# Designing a nanobody against a filamentous hemagglutinin family protein

The nanobody covered a patch of strands and connecting loop on its target, a filamentous hemagglutinin family protein from Pectobacteriaceae. This surface offered aliphatic side chains, a lysine, a glutamine and backbone groups available for hydrogen bonding. All structures here were computed rather than measured, and each effect reflects how a structure prediction model rated the interface.

Target sequence: MVSPNRSTLAGYLEVGGKQASVMVANPYGITCDGCGFINTPQVTLTAGKPQFDAQGKLNGIEVKRGDITLTGQGLDASNSDYLSLISRTAQIKAGLNANDVQVVLGANQIDADGKITA

Starting nanobody: QVQLVESGGGLVQAGGSLRLSCGASGTTSGSLYSGWYRQASGKQRELVASITLVGTTEYADSVKGRFTISRDNAKNTVYLQMNSLKPEDTAVYYCKALMQRDFIWRFYWGQGTQVTVSS

Structure prediction before any mutation:
């Protein structure tokens, strides 16, 4: 029996040096329990499968079953300008501290800009 | 378009109570996450209380035991019961909610309601 593992994010992810946007992707799901982000103007958490073109550039995200769960100590994106959550479902059971947020739910094909295309 | 509208603010004596309401229009969506914030003159806006769809609540230390956030999903309304009010609670109170429009969930803010607590 082999079951892919969800990602559990706890603690802060900090981009050293010049700020950079971050994507965390796991098509089997993401749990945030006291997760946070520093020096990251845009943060994307996705329970979808990122798709890349031949040059390695993000081309889209395919979302099927994965969820994003915020629990315990919650999610702190207060130091980021924008937070995007992209998954089949979301369970917000704890605090969501963010300046600006977009949540896209459902079994969708998402383009590189976060727009539903299928 | 989604609009959040606060009501229930006003002038009250110290030790008194007020109940704030936050209603939503322009959507049939409920809220996945709602909160009350306040901004006193010359200060930054601060979280007062928050509530999730499943009922998990958080409170600022300064209001614990005195304020209670609740929600009525049928009316798409969030409340803040404010008891044992102090002059330090004087502020504009804003509601914030994670609501859906055009299949995307975003934060929306109300315009605010003034609460003034006299000594």
């Amino acid at each position: 029996m082999v079951s892919p593992n969800r990602s559990t994010l706890a603690g802060y992810l900090e981009v050293g040096g010049k700020q950079a946007s971050v994507m965390v992707a796991n098509p089997y799901g993401i749990t945030c329990d006291g997760c946070g982000f520093i020096n990251t103007p845009q943060v994307t958490l996705t329970a979808g499968k990122p798709q890349f073109d031949a040059q390695g550039k993000l081309n889209g995200i395919e979302v099927k079953r994965g969820d994003i769960t915020l629990t315990g100590q919650g999610l702190d994106a207060s130091n980021s300008d924008y937070l995007s959550l992209i998954s089949r479902t979301a369970q917000i059971k704890a605090g969501l501290n963010a300046n600006d947020v977009q949540v896209v739910l459902g079994a969708n094909q998402i383009d590189a800009d976060g727009k539903i295309t299928a | 378009q989604v609009q959040l509208v606060e009501s229930g603010g006003g002038l009250v004596q110290a030790g008194g109570s007020l109940r704030l309401s936050c209603g939503a229009s322009g959507t049939t969506s409920g809220s996945l996450y709602s909160g009350w914030y306040r901004q006193a003159s010359g200060k930054q806006r601060e979280l007062v209380a928050s509530i999730t769809l499943v009922g998990t609540t958080e409170y600022a230390d300064s209001v614990k035991g005195r304020f209670t956030i609740s929600r009525d999903n049928a009316k798409n309304t969030v409340y803040l019961q404010m008891n044992s009010l102090k002059p330090e609670d004087t502020a504009v109170y804003y509601c914030k909610a994670l609501m859906q429009r055009d299949f995307i969930w975003r934060f929306y803010w109300g315009q605010g309601t003034q609460v003034t607590v006299s000594s």

Numbering is sequential along each chain and follows no antibody scheme. At the start, the binder's L32 and Y33 in CDR1 rested on target I92, while T52, V54 and T56 in CDR2 gathered around target K93. CDR3 ran beside the target strand containing V101 to L105. Each step mutated the current lead, the best design so far.

Step 1. Mutating the binder from K to W at position 96 and I to S at position 104 was predicted to destabilize the complex greatly. In CDR3, K96 had hydrogen-bonded to the backbone of target A98, and I104 had leaned on target Q102. The variant could not be placed reliably. Either a bulky ring replacing the amine or lost packing at position 104 could have been responsible.

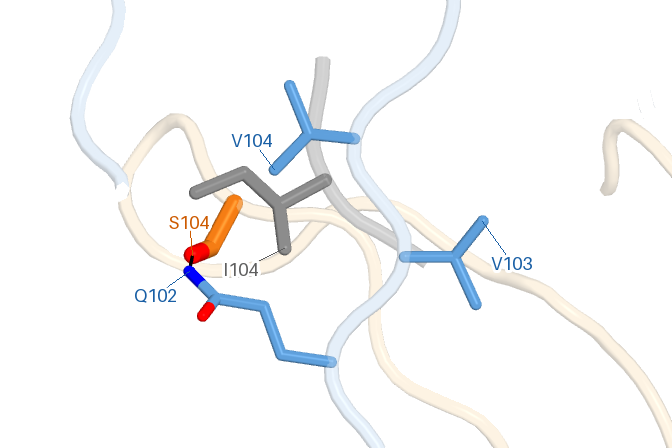
I to S at binder position 104, with the old side chain gray, the new one orange and target Q102, V103 and V104 blue. Throughout, dashed lines are the polar contacts of just the one model drawn; a bond that most other predictions lack is treated as absent in the text.

Step 2. R to A at position 106 was predicted to cause a large destabilization by itself. Binder R106 had hydrogen-bonded to target Q102, which alanine's methyl group cannot do. No dependable binding geometry emerged, suggesting that arginine's reach and polar tip helped position CDR3.

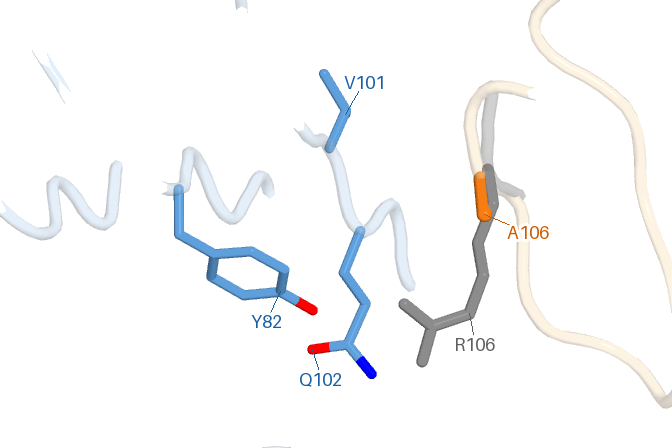
R to A at binder position 106, near target Y82, V101 and Q102.

Step 3. Together, G to P at position 30, T to I at position 56, I to V at position 104 and F to W at position 107 were predicted to stabilize the complex. Binder W107 kept phenylalanine's contacts with target L96 and V101, reached target D100 and hydrogen-bonded to the backbone of target A98. An indole offers both a broad face and an NH donor, making it a plausible contributor, though this step did not isolate it. Binder V104 now lay against target V104, and position 30 still had no lasting contact. Binder I56 touched target K93 without threonine's hydrogen bond, while binder V54 lost contact with that lysine. All four mutations entered the current lead.

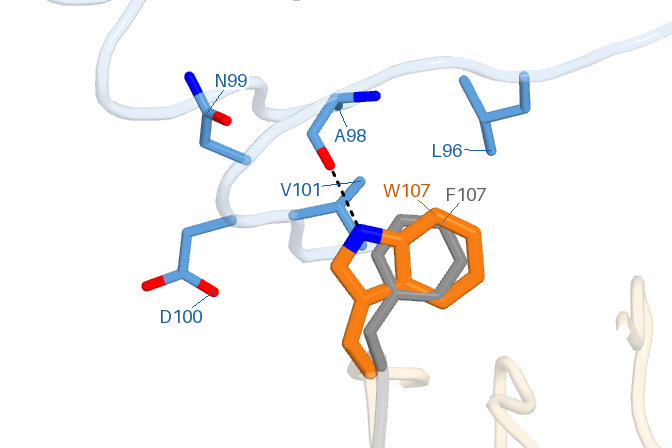
F to W at binder position 107, beside target L96, A98, D100 and V101.

Step 4. The complex was predicted to be strongly destabilized by L to K at position 98 with R to K at position 106. Binder L98 had grazed target I92, L96, V101 and V103, a nonpolar setting likely to disfavor a charge. Binder R106 had hydrogen-bonded to target Y82 and Q102, which lysine's single amine might span poorly. The variant's placement was uncertain, leaving both explanations open.

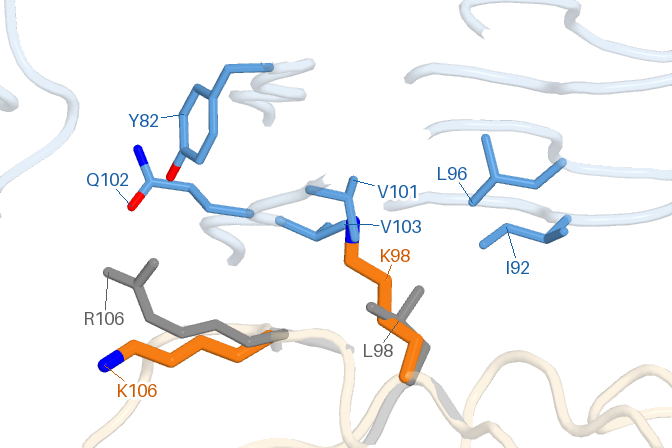
L to K at binder position 98 and R to K at position 106, overlaid on the earlier pose near target Y82, L96 and Q102.

Step 5. Pairing T to I at position 52 with F to N at position 103 was predicted to destabilize the complex severely. Binder T52 had sat against target I92 and K93, and binder F103 against target I116. No trustworthy arrangement was found. Extra bulk in CDR2 or a smaller nonpolar surface in CDR3 may have been the cause.

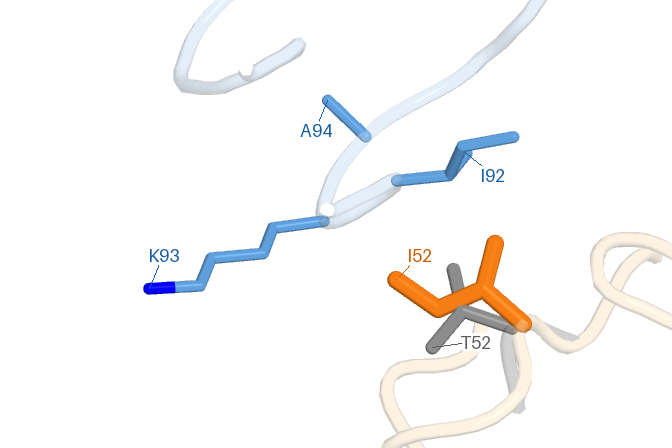
T to I at binder position 52, overlaid on the earlier pose beside target I92, K93 and A94.

Step 6. A single mutation, Y to M at position 33, brought a large predicted destabilization. Binder Y33 had covered target I92 and G95, whereas the methionine variant had no well-defined placement. Glycine leaves the backbone accessible to a flat ring, and a flexible chain probably matched that surface less well.

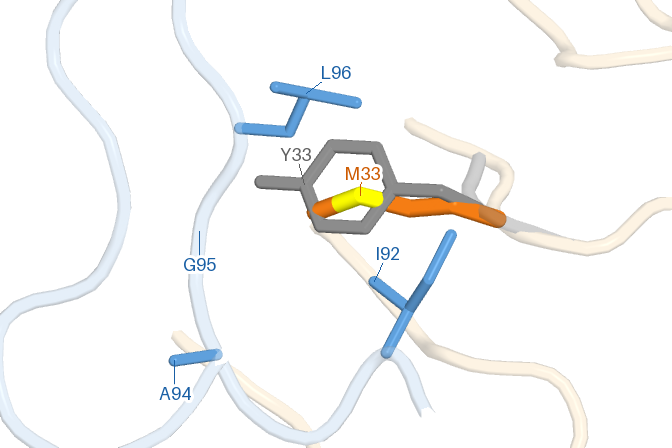
Y to M at binder position 33, facing target I92, G95 and L96.

Step 7. Combining Y to D at position 33, E to H at position 58, W to F at position 105 and R to L at position 106 was predicted to destabilize the complex greatly. Binder W105 had paired its backbone with target V103 and packed against target V103 and L105, while binder E58 had only brushed target G95. The new contacts could not be determined, but replacing binder Y33 or R106 had already been costly alone.

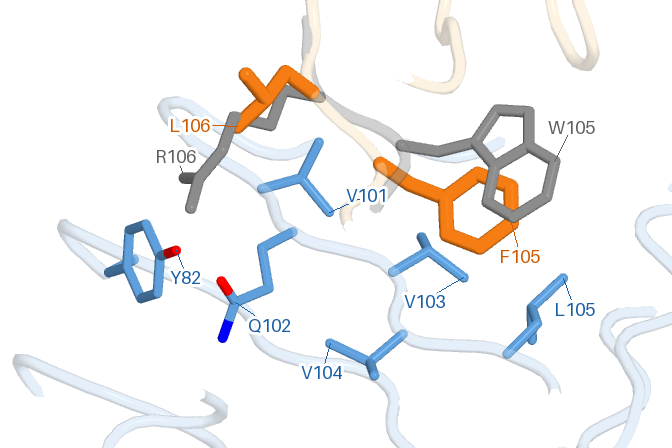
W to F at binder position 105 and R to L at position 106, overlaid on the earlier pose near target Y82, Q102, V103 and L105.

Step 8. L to R at position 32, Y to F at position 33, T to L at position 52 and W to F at position 105 were jointly predicted to destabilize the complex sharply. Binder L32, Y33 and T52 had all met target I92. Adding charge and bulk around that hydrophobic residue may have spoiled the fit, as might losing the tyrosine hydroxyl or shrinking the CDR3 ring. No reliable structure distinguished these possibilities.

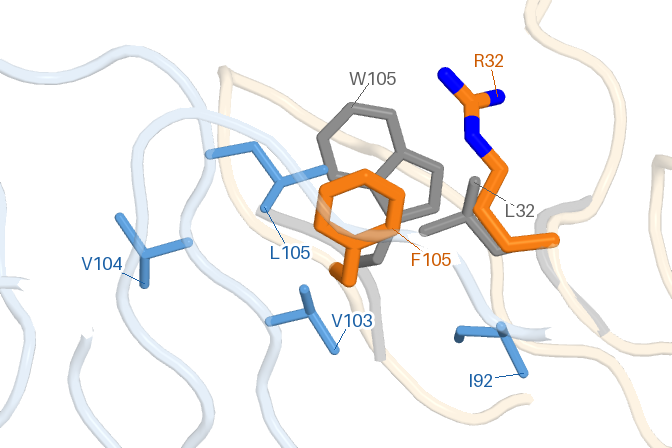
W to F at binder position 105 and L to R at position 32, overlaid on the earlier pose near target I92, V103 and L105.

Step 9. With Y to L at position 33 and F to T at position 103, the prediction was a major destabilization. One binder ring had lain on target I92 and G95, the other on target I116. The variant lacked a credible binding orientation, perhaps because the smaller side chains gave less support at both sites.

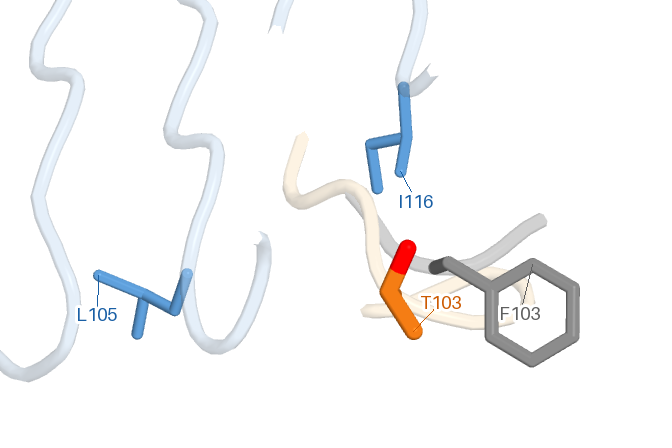
F to T at binder position 103, near target L105 and I116.

Step 10. Introducing T to Y at position 52 and R to W at position 106 was predicted to destabilize the complex heavily. The resulting geometry was unresolved. Tyrosine may have been too large for threonine's place beside target I92 and K93, and tryptophan probably could not reproduce arginine's hydrogen bonds to target Y82 and Q102.

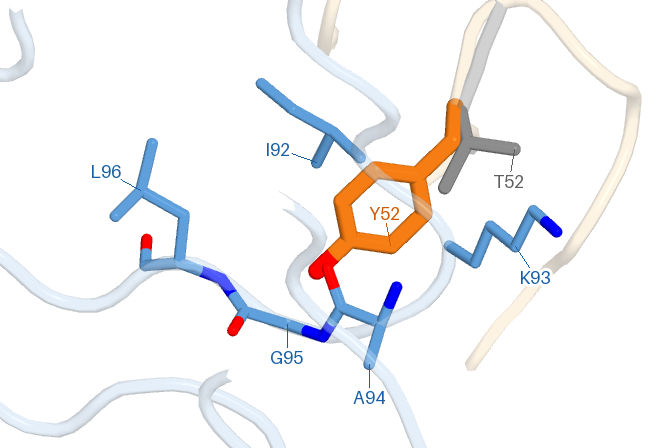
T to Y at binder position 52, overlaid on the earlier pose beside target I92 through L96.

Step 11. Two CDR1 mutations, L to D at position 32 and Y to W at position 33, were predicted to destabilize the complex greatly. Both original residues had touched target I92, and the variant could not be positioned with confidence. A carboxylate would likely suit that nonpolar neighbor poorly, and tryptophan, although aromatic, may not have fitted tyrosine's space.

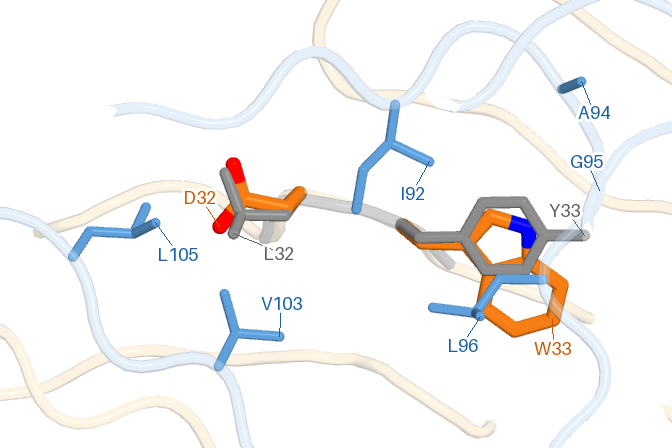
Y to W at binder position 33 and L to D at position 32, overlaid on the earlier pose near target I92, G95 and L96.

Step 12. The reversion of I to T at position 56 was predicted to leave stability essentially unchanged. Threonine exchanged packing against target K93 for a hydrogen bond to its backbone, and binder V54 regained contact with the same lysine. The two arrangements seemed to balance, suggesting that position 56 had contributed little to the gain in step 3. The current lead kept I56.

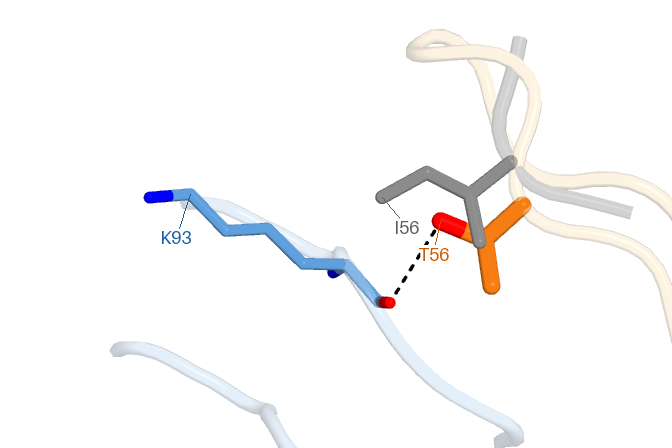
I to T at binder position 56, next to target K93.

Step 13. E to L at position 58, V to I at position 104, W to S at position 105 and R to T at position 106 together produced a large predicted destabilization. Binder S105 preserved the backbone hydrogen bond with target V103 but lost tryptophan's packing against target V103 and L105. Binder T106 only skimmed target V101 and Q102, without arginine's hydrogen bonds. Binder I104 reached target Q102 and I116, while binder L58 made no persistent contact. Backbone pairing apparently needed support from the surrounding side chains.

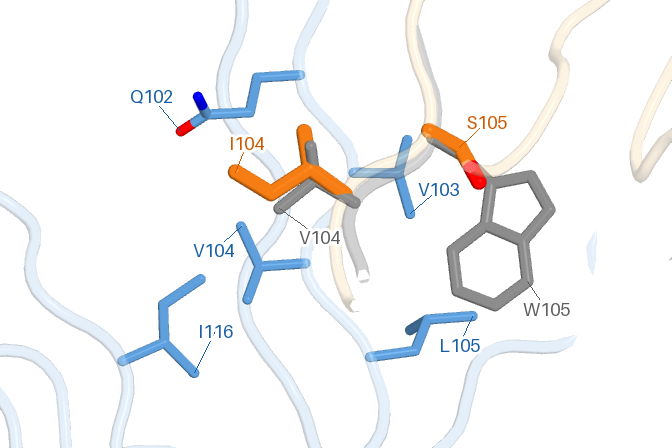
W to S at binder position 105 and V to I at position 104, with target Q102 through L105 and I116.

Step 14. Changing I to L at position 56 was predicted to destabilize the complex. Both side chains rested on target K93, so the contacts did not explain the difference. Isoleucine and threonine, which had performed alike, both branch at the beta carbon, and that shape may have suited this part of CDR2 better than leucine's.

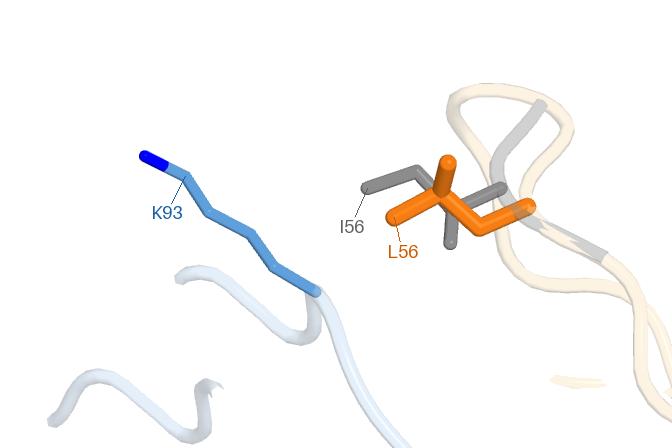
I to L at binder position 56, beside target K93.

Step 15. On its own, F to R at position 103 was predicted to stabilize the complex. Binder R103 maintained the packing against target I116 and added a hydrogen bond to target N108. Arginine's long stem presumably stood in for the ring while its tip reached a polar partner. The current lead took up R103.

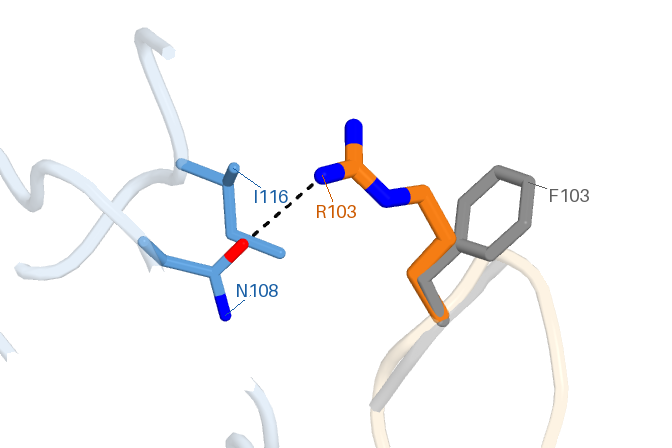
F to R at binder position 103, with target N108 and I116.

Step 16. The combination of T to A at position 57, R to Y at position 103, V to T at position 104 and W to F at position 107 was predicted to destabilize the complex. Binder Y103 gained backbone pairing with target L105 and touched target G106 and I116, but lost the bond to target N108. Binder T104 kept contact with target Q102 but not target V104. Binder F107 gave up target D100 and the bond to target A98, and position 57 remained out of steady contact. The losses seemingly outweighed the gains, though no single mutation could be blamed.

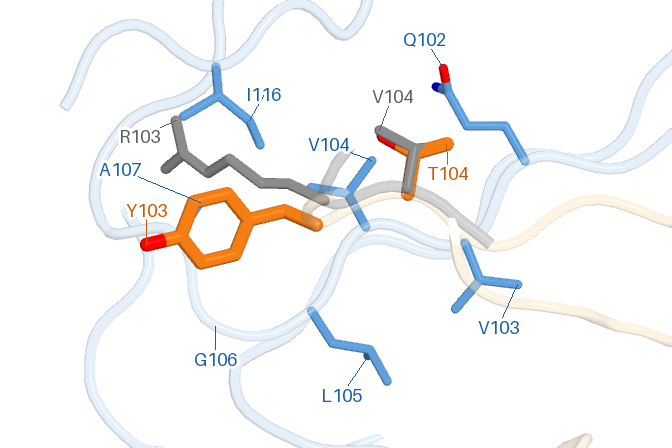
R to Y at binder position 103 and V to T at position 104, along target Q102 through A107 and I116.

Step 17. For Y to I at position 33, the predicted destabilization was severe. Binder Y33 had lain over target G95 in the current lead, and the variant yielded no convincing placement. As with methionine, hydrophobic character alone appeared unable to replace the phenolic ring.

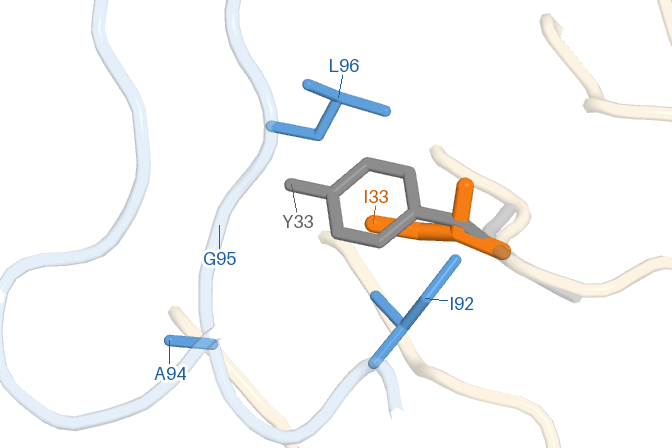
Y to I at binder position 33, near target I92, G95 and L96.

Step 18. V to D at position 54 and Q to L at position 100 were together predicted to stabilize the complex. Binder V54 had made no lasting contact, whereas D54 formed a salt bridge with target K93. Binder position 100 had no steady target partner before or after. The charge pairing was therefore the likelier explanation, although it was not tested alone. Both mutations joined the current lead.

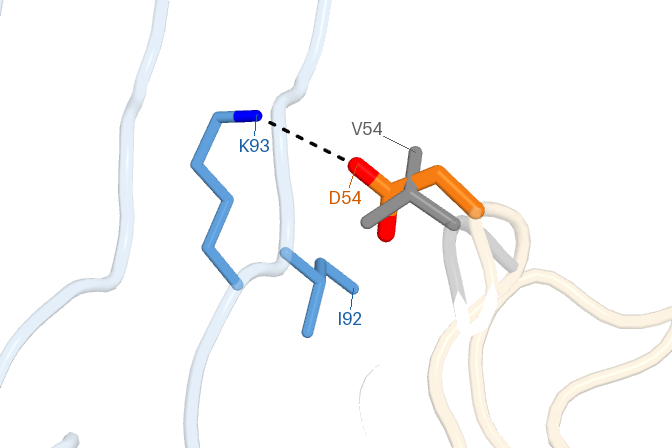
V to D at binder position 54, beside target I92 and K93.

Step 19. Mutating T to I at position 52 and E to V at position 58 was predicted to destabilize the complex strongly. Binder I52 still met target I92 and K93, but the salt bridge from binder D54 disappeared. Binder V58 also lost glutamate's faint contacts with target A94 and G95. A larger residue at position 52 may have shifted CDR2, an idea consistent with steps 5, 8 and 10, although each included other mutations.

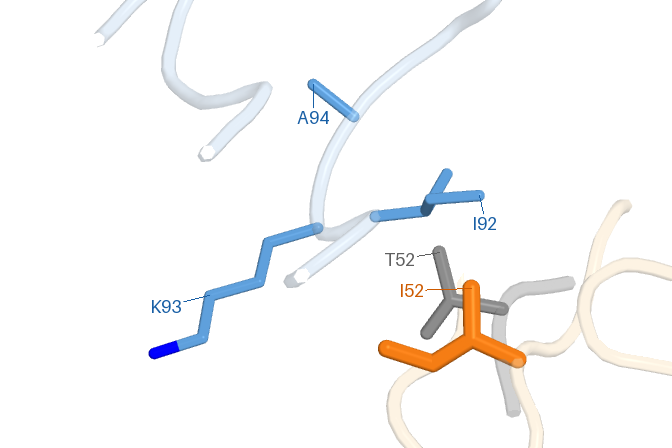
T to I at binder position 52, with target I92, K93 and A94.

The best design overall came from step 18 and carried the mutations of steps 3, 15 and 18. Its complex was modelled with confidence and predicted to be far more stable than the starting one.

Final nanobody: QVQLVESGGGLVQAGGSLRLSCGASGTTSPSLYSGWYRQASGKQRELVASITLDGITEYADSVKGRFTISRDNAKNTVYLQMNSLKPEDTAVYYCKALMLRDRVWRWYWGQGTQVTVSS

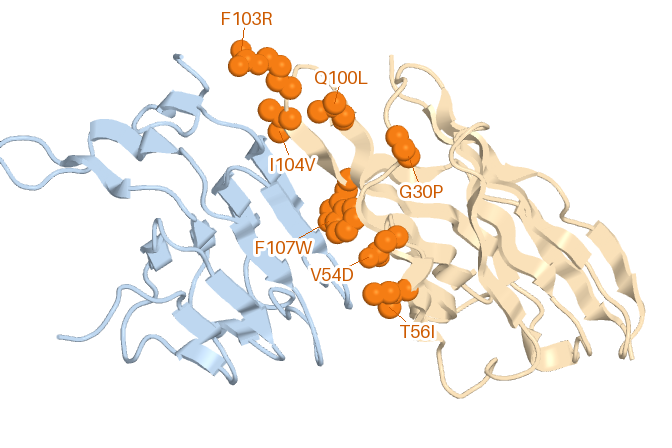
The final complex, with the target pale blue, the binder pale orange and side chains that differ from the start as orange spheres.

The predictions favored a CDR3 that paired with the target's strand and supported that pairing with large side chains. Tryptophan at binder position 105 covered target V103 and L105, and another at 107 combined packing with a hydrogen bond to the backbone of target A98. Arginines at binder positions 103 and 106 reached target N108 and Q102, respectively, while binder L98 and V104 supplied aliphatic packing.

Around the target's loop, they favored tyrosine at binder position 33, which in the final model covered target I92, G95 and L96 and hydrogen-bonded to the backbone of the last. Target K93 was best served by a small threonine at binder position 52, an aspartate at 54 and a beta-branched residue at 56.

The predictions argued most directly against an aliphatic residue at binder position 33, alanine at 106 and leucine at 56. With less certainty, because those mutations came in groups, they also disfavored charges at binder positions 32 and 98, extra bulk at 52 and 96, and a smaller side chain at 105.